Mutating a nanobody against a Mesorhizobium carrier domain

The starting design was a 126-residue nanobody, modelled with all three CDR loops against a carrier domain-containing protein from Mesorhizobium sp.

The target sequence, which may be one domain of that protein: MGGMKLIREVYTGVDWPLLDSFGEHRPSRLMQDQVTEAIYAAIEEVNLQLPHEQRLEKSLQTRFFGPDGSGLDSLGLVNLIVLVEQKVEEHAGKSISLVNDEVMSLSDSPFESVAKLSNFITSQLQS

The starting nanobody: QVQLVESGGGLVQPGGSLRLSCAASGSISSFSIMGWYRQAPGKQRELVAHILNKAFGIYADSVKGRFTISRDNAKNTVYLQMNSLKPEDTAVYYCNEKELEFVPSRGIYVTAYDSWGQGTQVTVSS

This is the structural model for those sequences.
Amino acid sequence: MGGMKLIREVYTGVDWPLLDSFGEHRPSRLMQDQVTEAIYAAIEEVNLQLPHEQRLEKSLQTRFFGPDGSGLDSLGLVNLIVLVEQKVEEHAGKSISLVNDEVMSLSDSPFESVAKLSNFITSQLQS
Amino acid sequence: QVQLVESGGGLVQPGGSLRLSCAASGSISSFSIMGWYRQAPGKQRELVAHILNKAFGIYADSVKGRFTISRDNAKNTVYLQMNSLKPEDTAVYYCNEKELEFVPSRGIYVTAYDSWGQGTQVTVSS
């Protein structure tokens, strides 16, 4: 009987039991889908605080900020990042910290787009 | 409150470099956004770069790979290293500082207050 449950995140490696065994069930597509949906949930919540013309689309190509003033300003970006941390924990059952010195020192920012952020978070949760 | 003083602007040839500094008088929390904006003649002010922490910089696409923002919290100073300068970088550059406050009842951060420098002219011309 496999009594250990992944729902409470009792493993250091991601192991989603579909069976009574500890077989590795970590297709990158499944985790990444959960992460992407978490990011979309954060976007949806941020959009509630934005004027209609400044709202973000829920798309992998969506950029969080743009050089011509499109997208989020600095404050909006901070609030999005905090919400993403919260939604990832809700959707994937894993804690992640995005507001820290290591992540914030990256020269190729993961916060540029949904796709980049989803890839970054997924890789962090699987390491 | 907080006064921001920019320095380091000037006239430079294309391909040259300048380093802008912005010194803040007074106390700045580490949880603040500091940044550089610029305004060219006849254009709207635009973001160049901002930094949330001492190492997290976000850049406009037009300056990525050429400009580097950094922050020294001990000196209350933010820097903009500008390399490979082009004529289109000609503008008045403004330093900005935003103090953030978490509002628990709304679950969001807001700007508690916001400060601007007087600007420093950068001219890139041969």

All structures and binding effects described here were computed, not measured. Residues are numbered sequentially along each chain, without an antibody numbering scheme.

Much of the nanobody sat on a helical stretch of the target. Its I33 and H50 met target S74, while CDR3 residues L100, I108 and Y109 together covered target V78, N79 and V82. In CDR2, L52 lay against target V78 and M104, N53 hydrogen-bonded to target D101, and F56 and I58 reached the target's loop residues F111 and F65, respectively. Each mutant was made from, and compared with, the best design so far, called the working design.

The first mutant, Y109W in CDR3, was predicted to bind worse. The tyrosine had rested on target V78 and V82, with a backbone hydrogen bond to target N79. The tryptophan version could not be placed reliably, so it is only an inference that the larger ring fitted poorly against the helix.

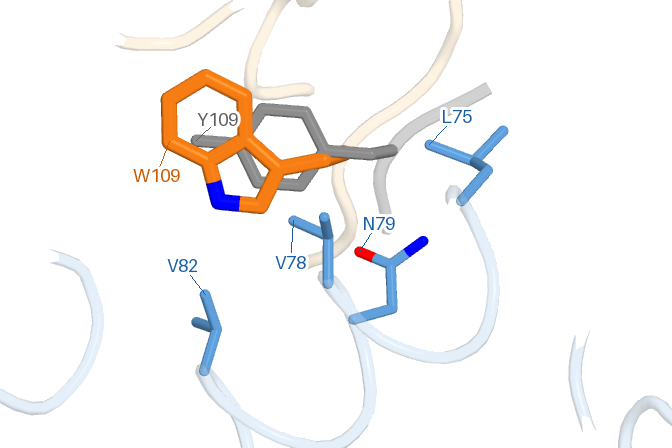
Y109W beside target L75, V78, N79 and V82, with the old side chain in gray, the new one in orange and the target's residues in blue. These views use one predicted model apiece and draw its polar contacts as dashes; only those that persist from model to model count as bonds in the text.

A55T, in CDR2, was expected to make little difference, and alanine stayed. It had only grazed target S105. The threonine mutant's position on the target was uncertain, leaving no contacts to interpret.

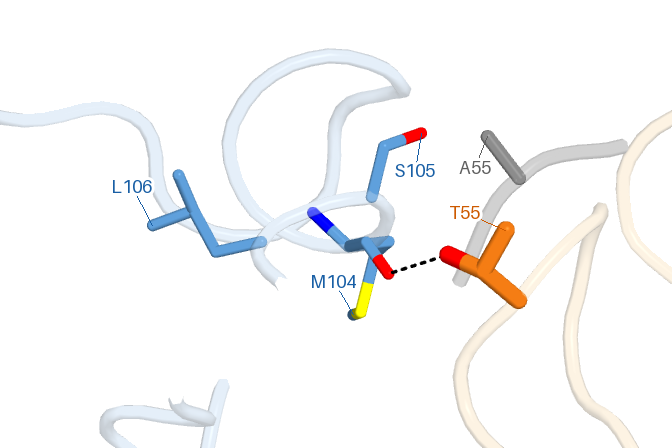
A55T with target M104, S105 and L106.

Next door, F56L also left predicted binding about the same and was not kept. Leucine preserved the contact with target F111 and, in a shifted pose, added packing and a backbone-to-backbone hydrogen bond with target M104. These extra contacts brought no clear benefit.

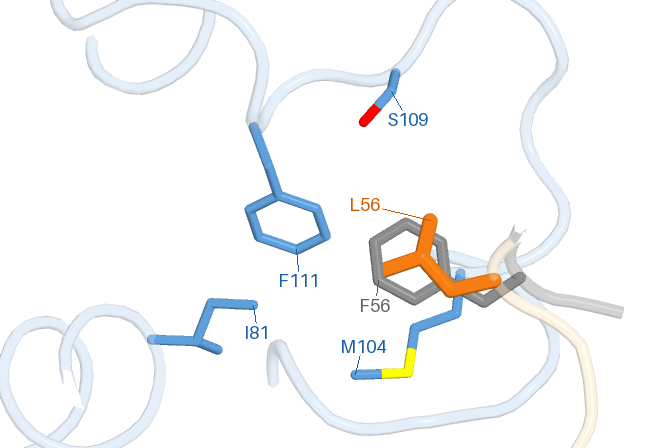
F56L with target I81, M104, S109 and F111.

With F56I, the nanobody was predicted to bind better, and this became the working design. Where phenylalanine had met target F111, isoleucine also reached F65 and L77. Elsewhere, binder K54 gained contact with target S105, and binder I58 with target S74. Since leucine is the same size and had made little difference, isoleucine's branching near the backbone probably suited the shape of this hydrophobic patch.

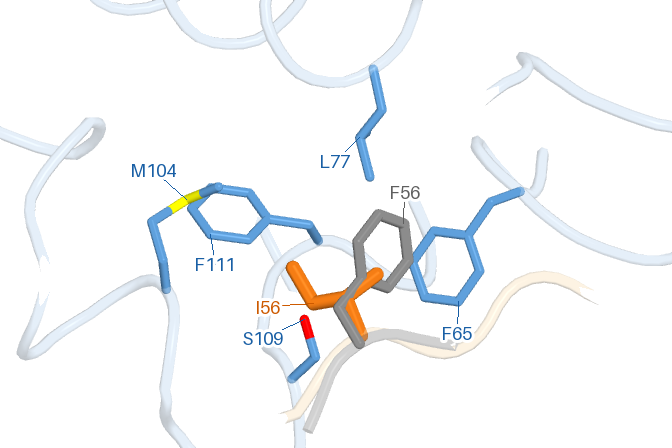
F56I with target F65, L77, M104, S109 and F111, the old binder laid onto the new pose.

Another CDR2 mutation, L52Y, was expected to hurt. Leucine had nestled against target V78 and M104, and no dependable arrangement emerged with tyrosine. A long, rigid ring with a polar tip may have been too much for that nonpolar space.

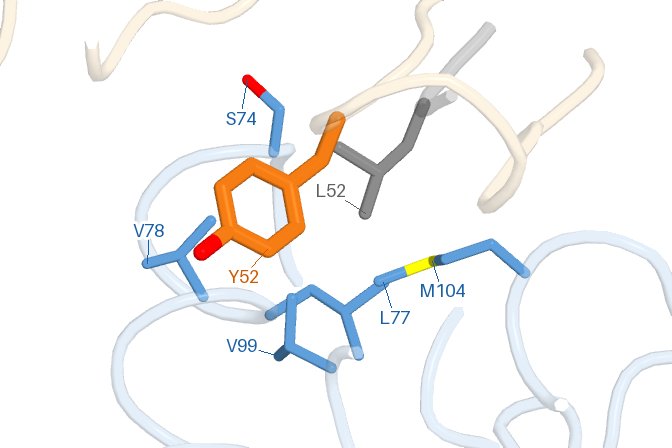
L52Y with target S74, L77, V78, V99 and M104.

A double mutant combining K54Y in CDR2 with V110A in CDR3 was predicted to bind worse. The lysine had leaned on target S105, and the valine had just brushed target L75. The new complex was too uncertain to explain the loss, and neither mutation could be blamed alone.

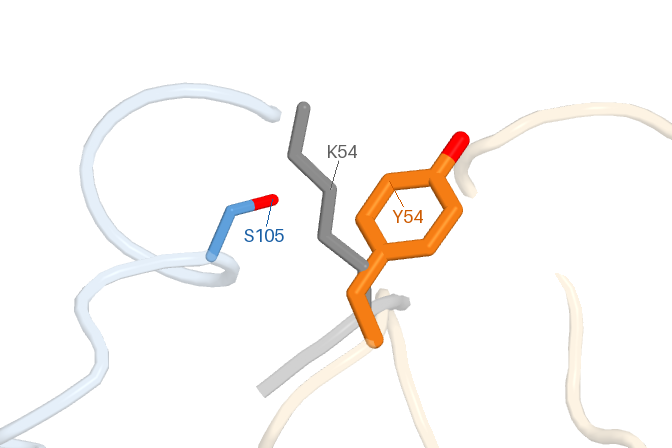
K54Y with target S105.

I56K was expected to hurt badly. It put a charged side chain where the CDR2 isoleucine had fitted against target F65, L77 and F111, and the mutant found no convincing placement. The likely cause was the cost of burying a charge among hydrophobic groups, which cannot replace the water it gives up.

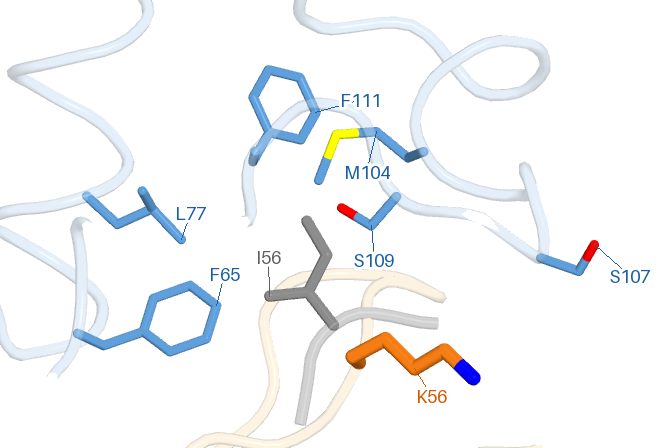
I56K with target F65, L77, M104, S107, S109 and F111.

In CDR3, I108H was predicted to bind about as well as the working design and was set aside. Histidine lay against target N79 just as isoleucine had, suggesting that this spot could accept a more polar side chain.

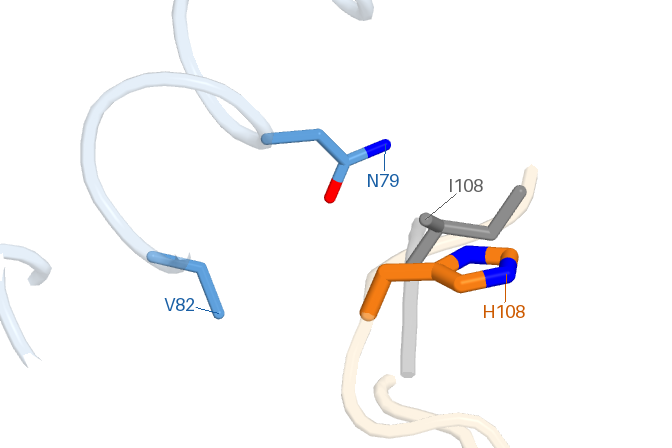
I108H with target N79 and V82.

The CDR2 mutation A55V was expected neither to help nor to hurt. In the working design, alanine already sat against target S105. Valine did the same, while binder K54 lost its contact with that serine. The added bulk seemed to offer nothing, and alanine remained.

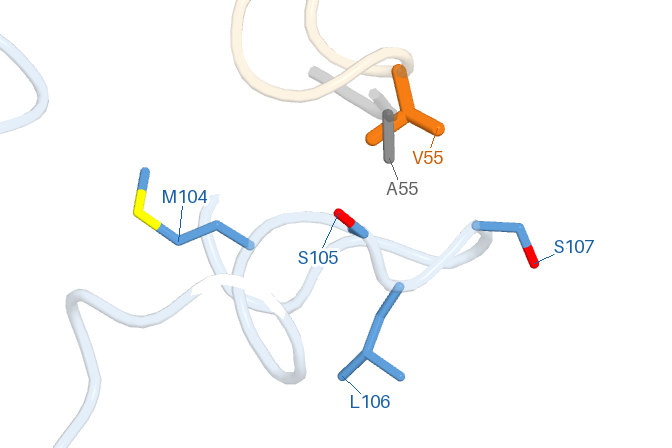
A55V with target M104, S105, L106 and S107.

Reversing a CDR2 charge with K54E left predicted binding essentially unchanged, so lysine stayed. Glutamate made no lasting contact with the target, and both it and binder A55 came away from target S105, while binder I58 picked up target D73. Neither the positive charge nor the packing on S105 appeared to matter much.

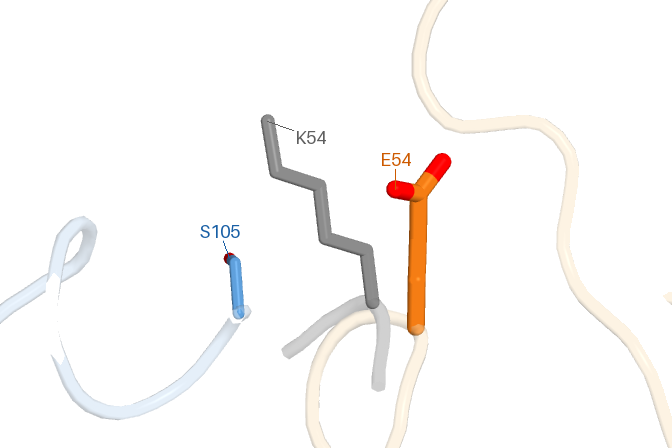
K54E with target S105.

I108L was expected to help, and it joined F56I in the working design. Leucine touched target N79, as isoleucine had. Away from CDR3, binder I58 gained contact with target D73, while binder H50 lost both its hydrogen bond and its packing with target S74. These contacts did not readily explain the gain.

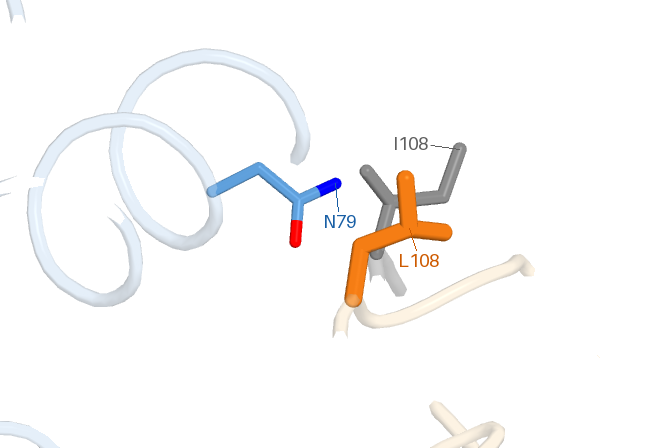
I108L with target N79.

The CDR1 mutant F31I was predicted to bind better and was carried forward. Phenylalanine had contacted V99 in a target loop, whereas isoleucine met both V99 and N100. Binder L52 also reached target L77, although binder I58 let go of target D73. The smaller side chain may have allowed the nanobody to settle more closely while keeping a hydrophobic partner for the valine.

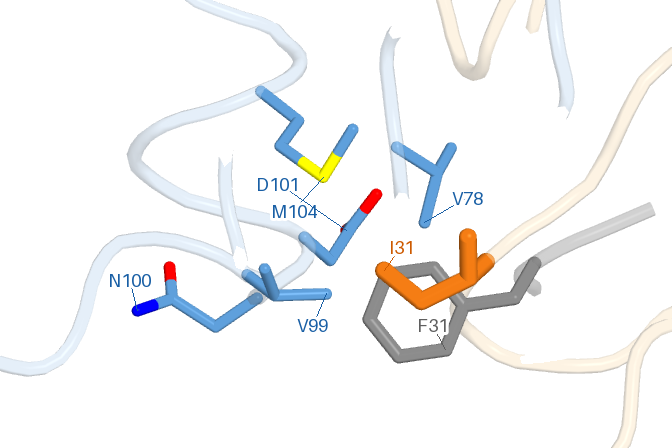
F31I with target V78, V99, N100, D101 and M104.

Nearby in CDR1, I33F was expected to hurt. Phenylalanine kept isoleucine's contact with target S74 and added L75, but binder L52 lost its hold on target L77. One reading is that the ring propped the surfaces apart, gaining a local contact at the expense of a more useful one.

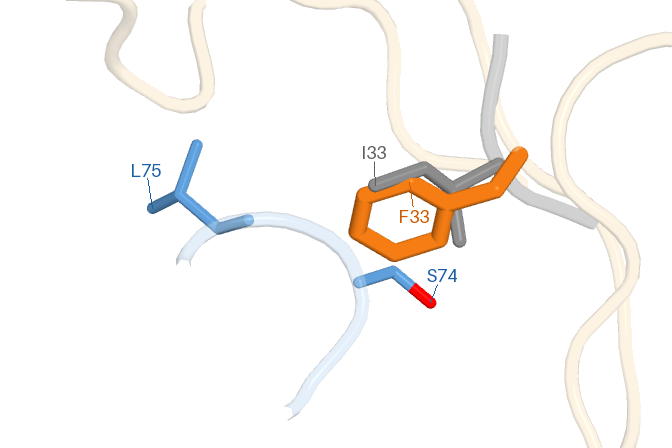
I33F with target S74 and L75.

Two CDR2 mutations made together, L52I and G57P, were expected to help, and both entered the working design. Position 52 kept target L77 and V78 while trading M104 for S74. Proline settled against target F65, which glycine had scarcely reached, and binder I56 took up contact with target M104. Proline may have stiffened the loop as well as adding nonpolar surface, but neither mutation was tried alone, so the credit belonged to the pair.

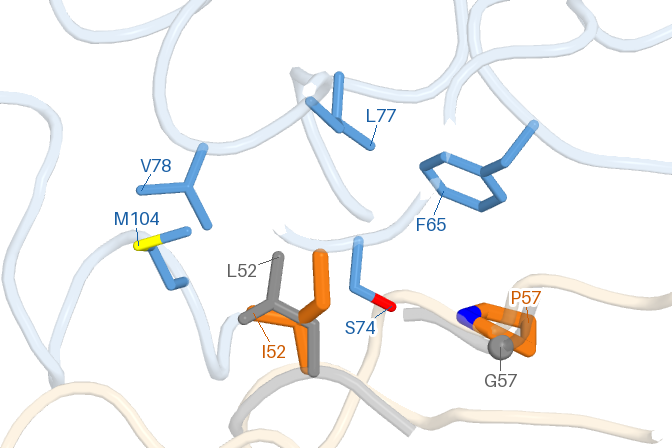
L52I and G57P with target F65, S74, L77, V78 and M104.

Removing a CDR3 side chain with L108G gave a mutant predicted to bind worse. Leucine's contact with target N79 nearly vanished, and neighboring binder G107 lost its backbone hydrogen bond to target Q86. Isoleucine, histidine and leucine had all maintained the N79 contact, so glycine probably left too little surface and too loose a loop.

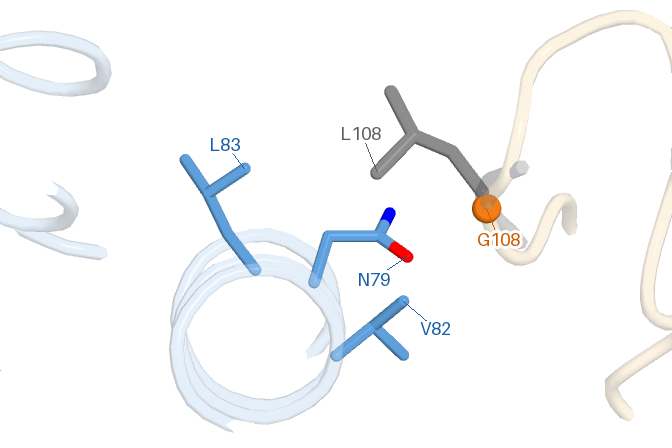
L108G with target N79, V82 and L83.

Y109R was predicted to bind far worse. By this stage the CDR3 tyrosine lay against target V78, V82 and V99, still with its backbone hydrogen bond to target N79. No trustworthy complex was obtained with arginine, whose flexible, charged side chain was presumably a poor match for these valines. Together with the tryptophan result, this suggested that both size and chemistry mattered here.

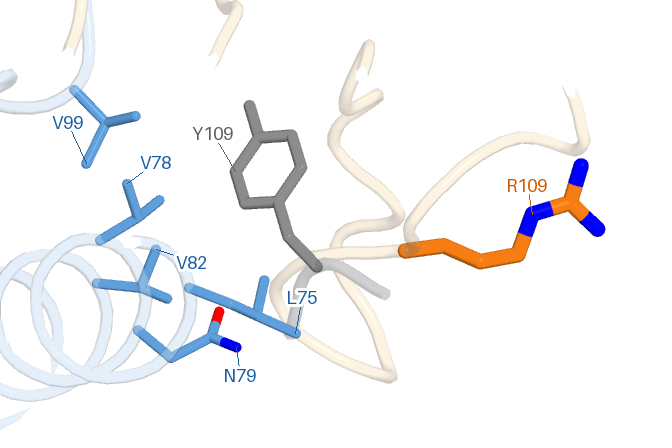
Y109R with target L75, V78, N79, V82 and V99, the mutant laid onto the earlier design's pose.

Back in CDR2, N53T was expected to hurt. Both side chains rested on target M104, but threonine hydrogen-bonded to that residue's backbone, where asparagine had bonded to target D101. The exchange was apparently unequal, perhaps because asparagine's longer amide could reach a charged partner that threonine could not.

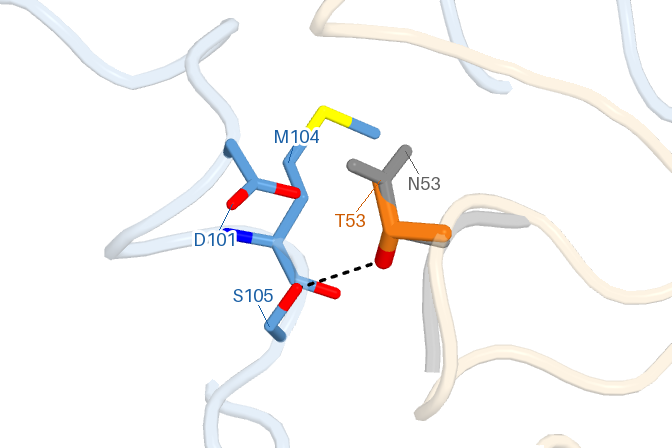
N53T with target D101, M104 and S105.

With S30K in CDR1, the nanobody was predicted to bind worse. Serine and lysine each only skirted target D101, and no salt bridge appeared despite the new positive charge. The contacts left this loss unexplained.

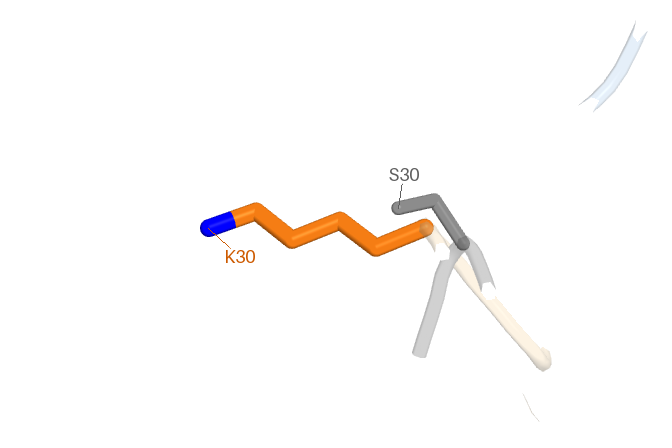
S30K, with no target residue close enough to be drawn.

The best design overall carried F31I, L52I, F56I, G57P and I108L. It was predicted to bind far better than the starting nanobody, and its interface was modelled with confidence.

Its sequence: QVQLVESGGGLVQPGGSLRLSCAASGSISSISIMGWYRQAPGKQRELVAHIINKAIPIYADSVKGRFTISRDNAKNTVYLQMNSLKPEDTAVYYCNEKELEFVPSRGLYVTAYDSWGQGTQVTVSS

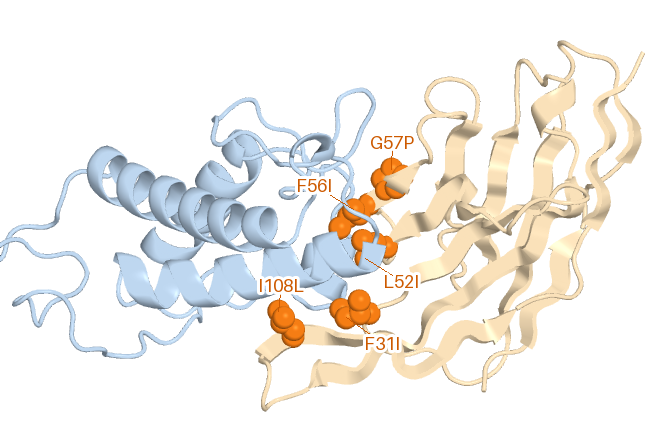
The whole final complex, with the target in pale blue, the nanobody in pale orange and the side chains that differ from the start as orange spheres.

Against this target, the predictions favored compact hydrophobic side chains in CDR1 and CDR2. Binder I56 met target F65, M104 and F111, binder I31 met target V78, V99 and N100, and binder I33 sat on target S74. Binder I52 and P57 were favored as a pair, the first against target S74, L77 and V78 and the second against target F65. Polar contacts accompanied this packing: asparagine was preferred over threonine at binder position 53, where it bonded to target D101, and binder H50 again bonded to target S74 in the final complex.

In CDR3, the predictions favored tyrosine at 109 over the target's V78, V82 and V99, and leucine at 108 against target N79, beside the backbone bond from binder G107 to target Q86. Binder positions 54 and 55 tolerated the single mutations tried but gained nothing from them. The changes to avoid were larger rings at 33, 52 and 109, glycine at 108, lysine at 30 and, above all, a positive charge at 56 or 109, where the target offered hydrophobic surface.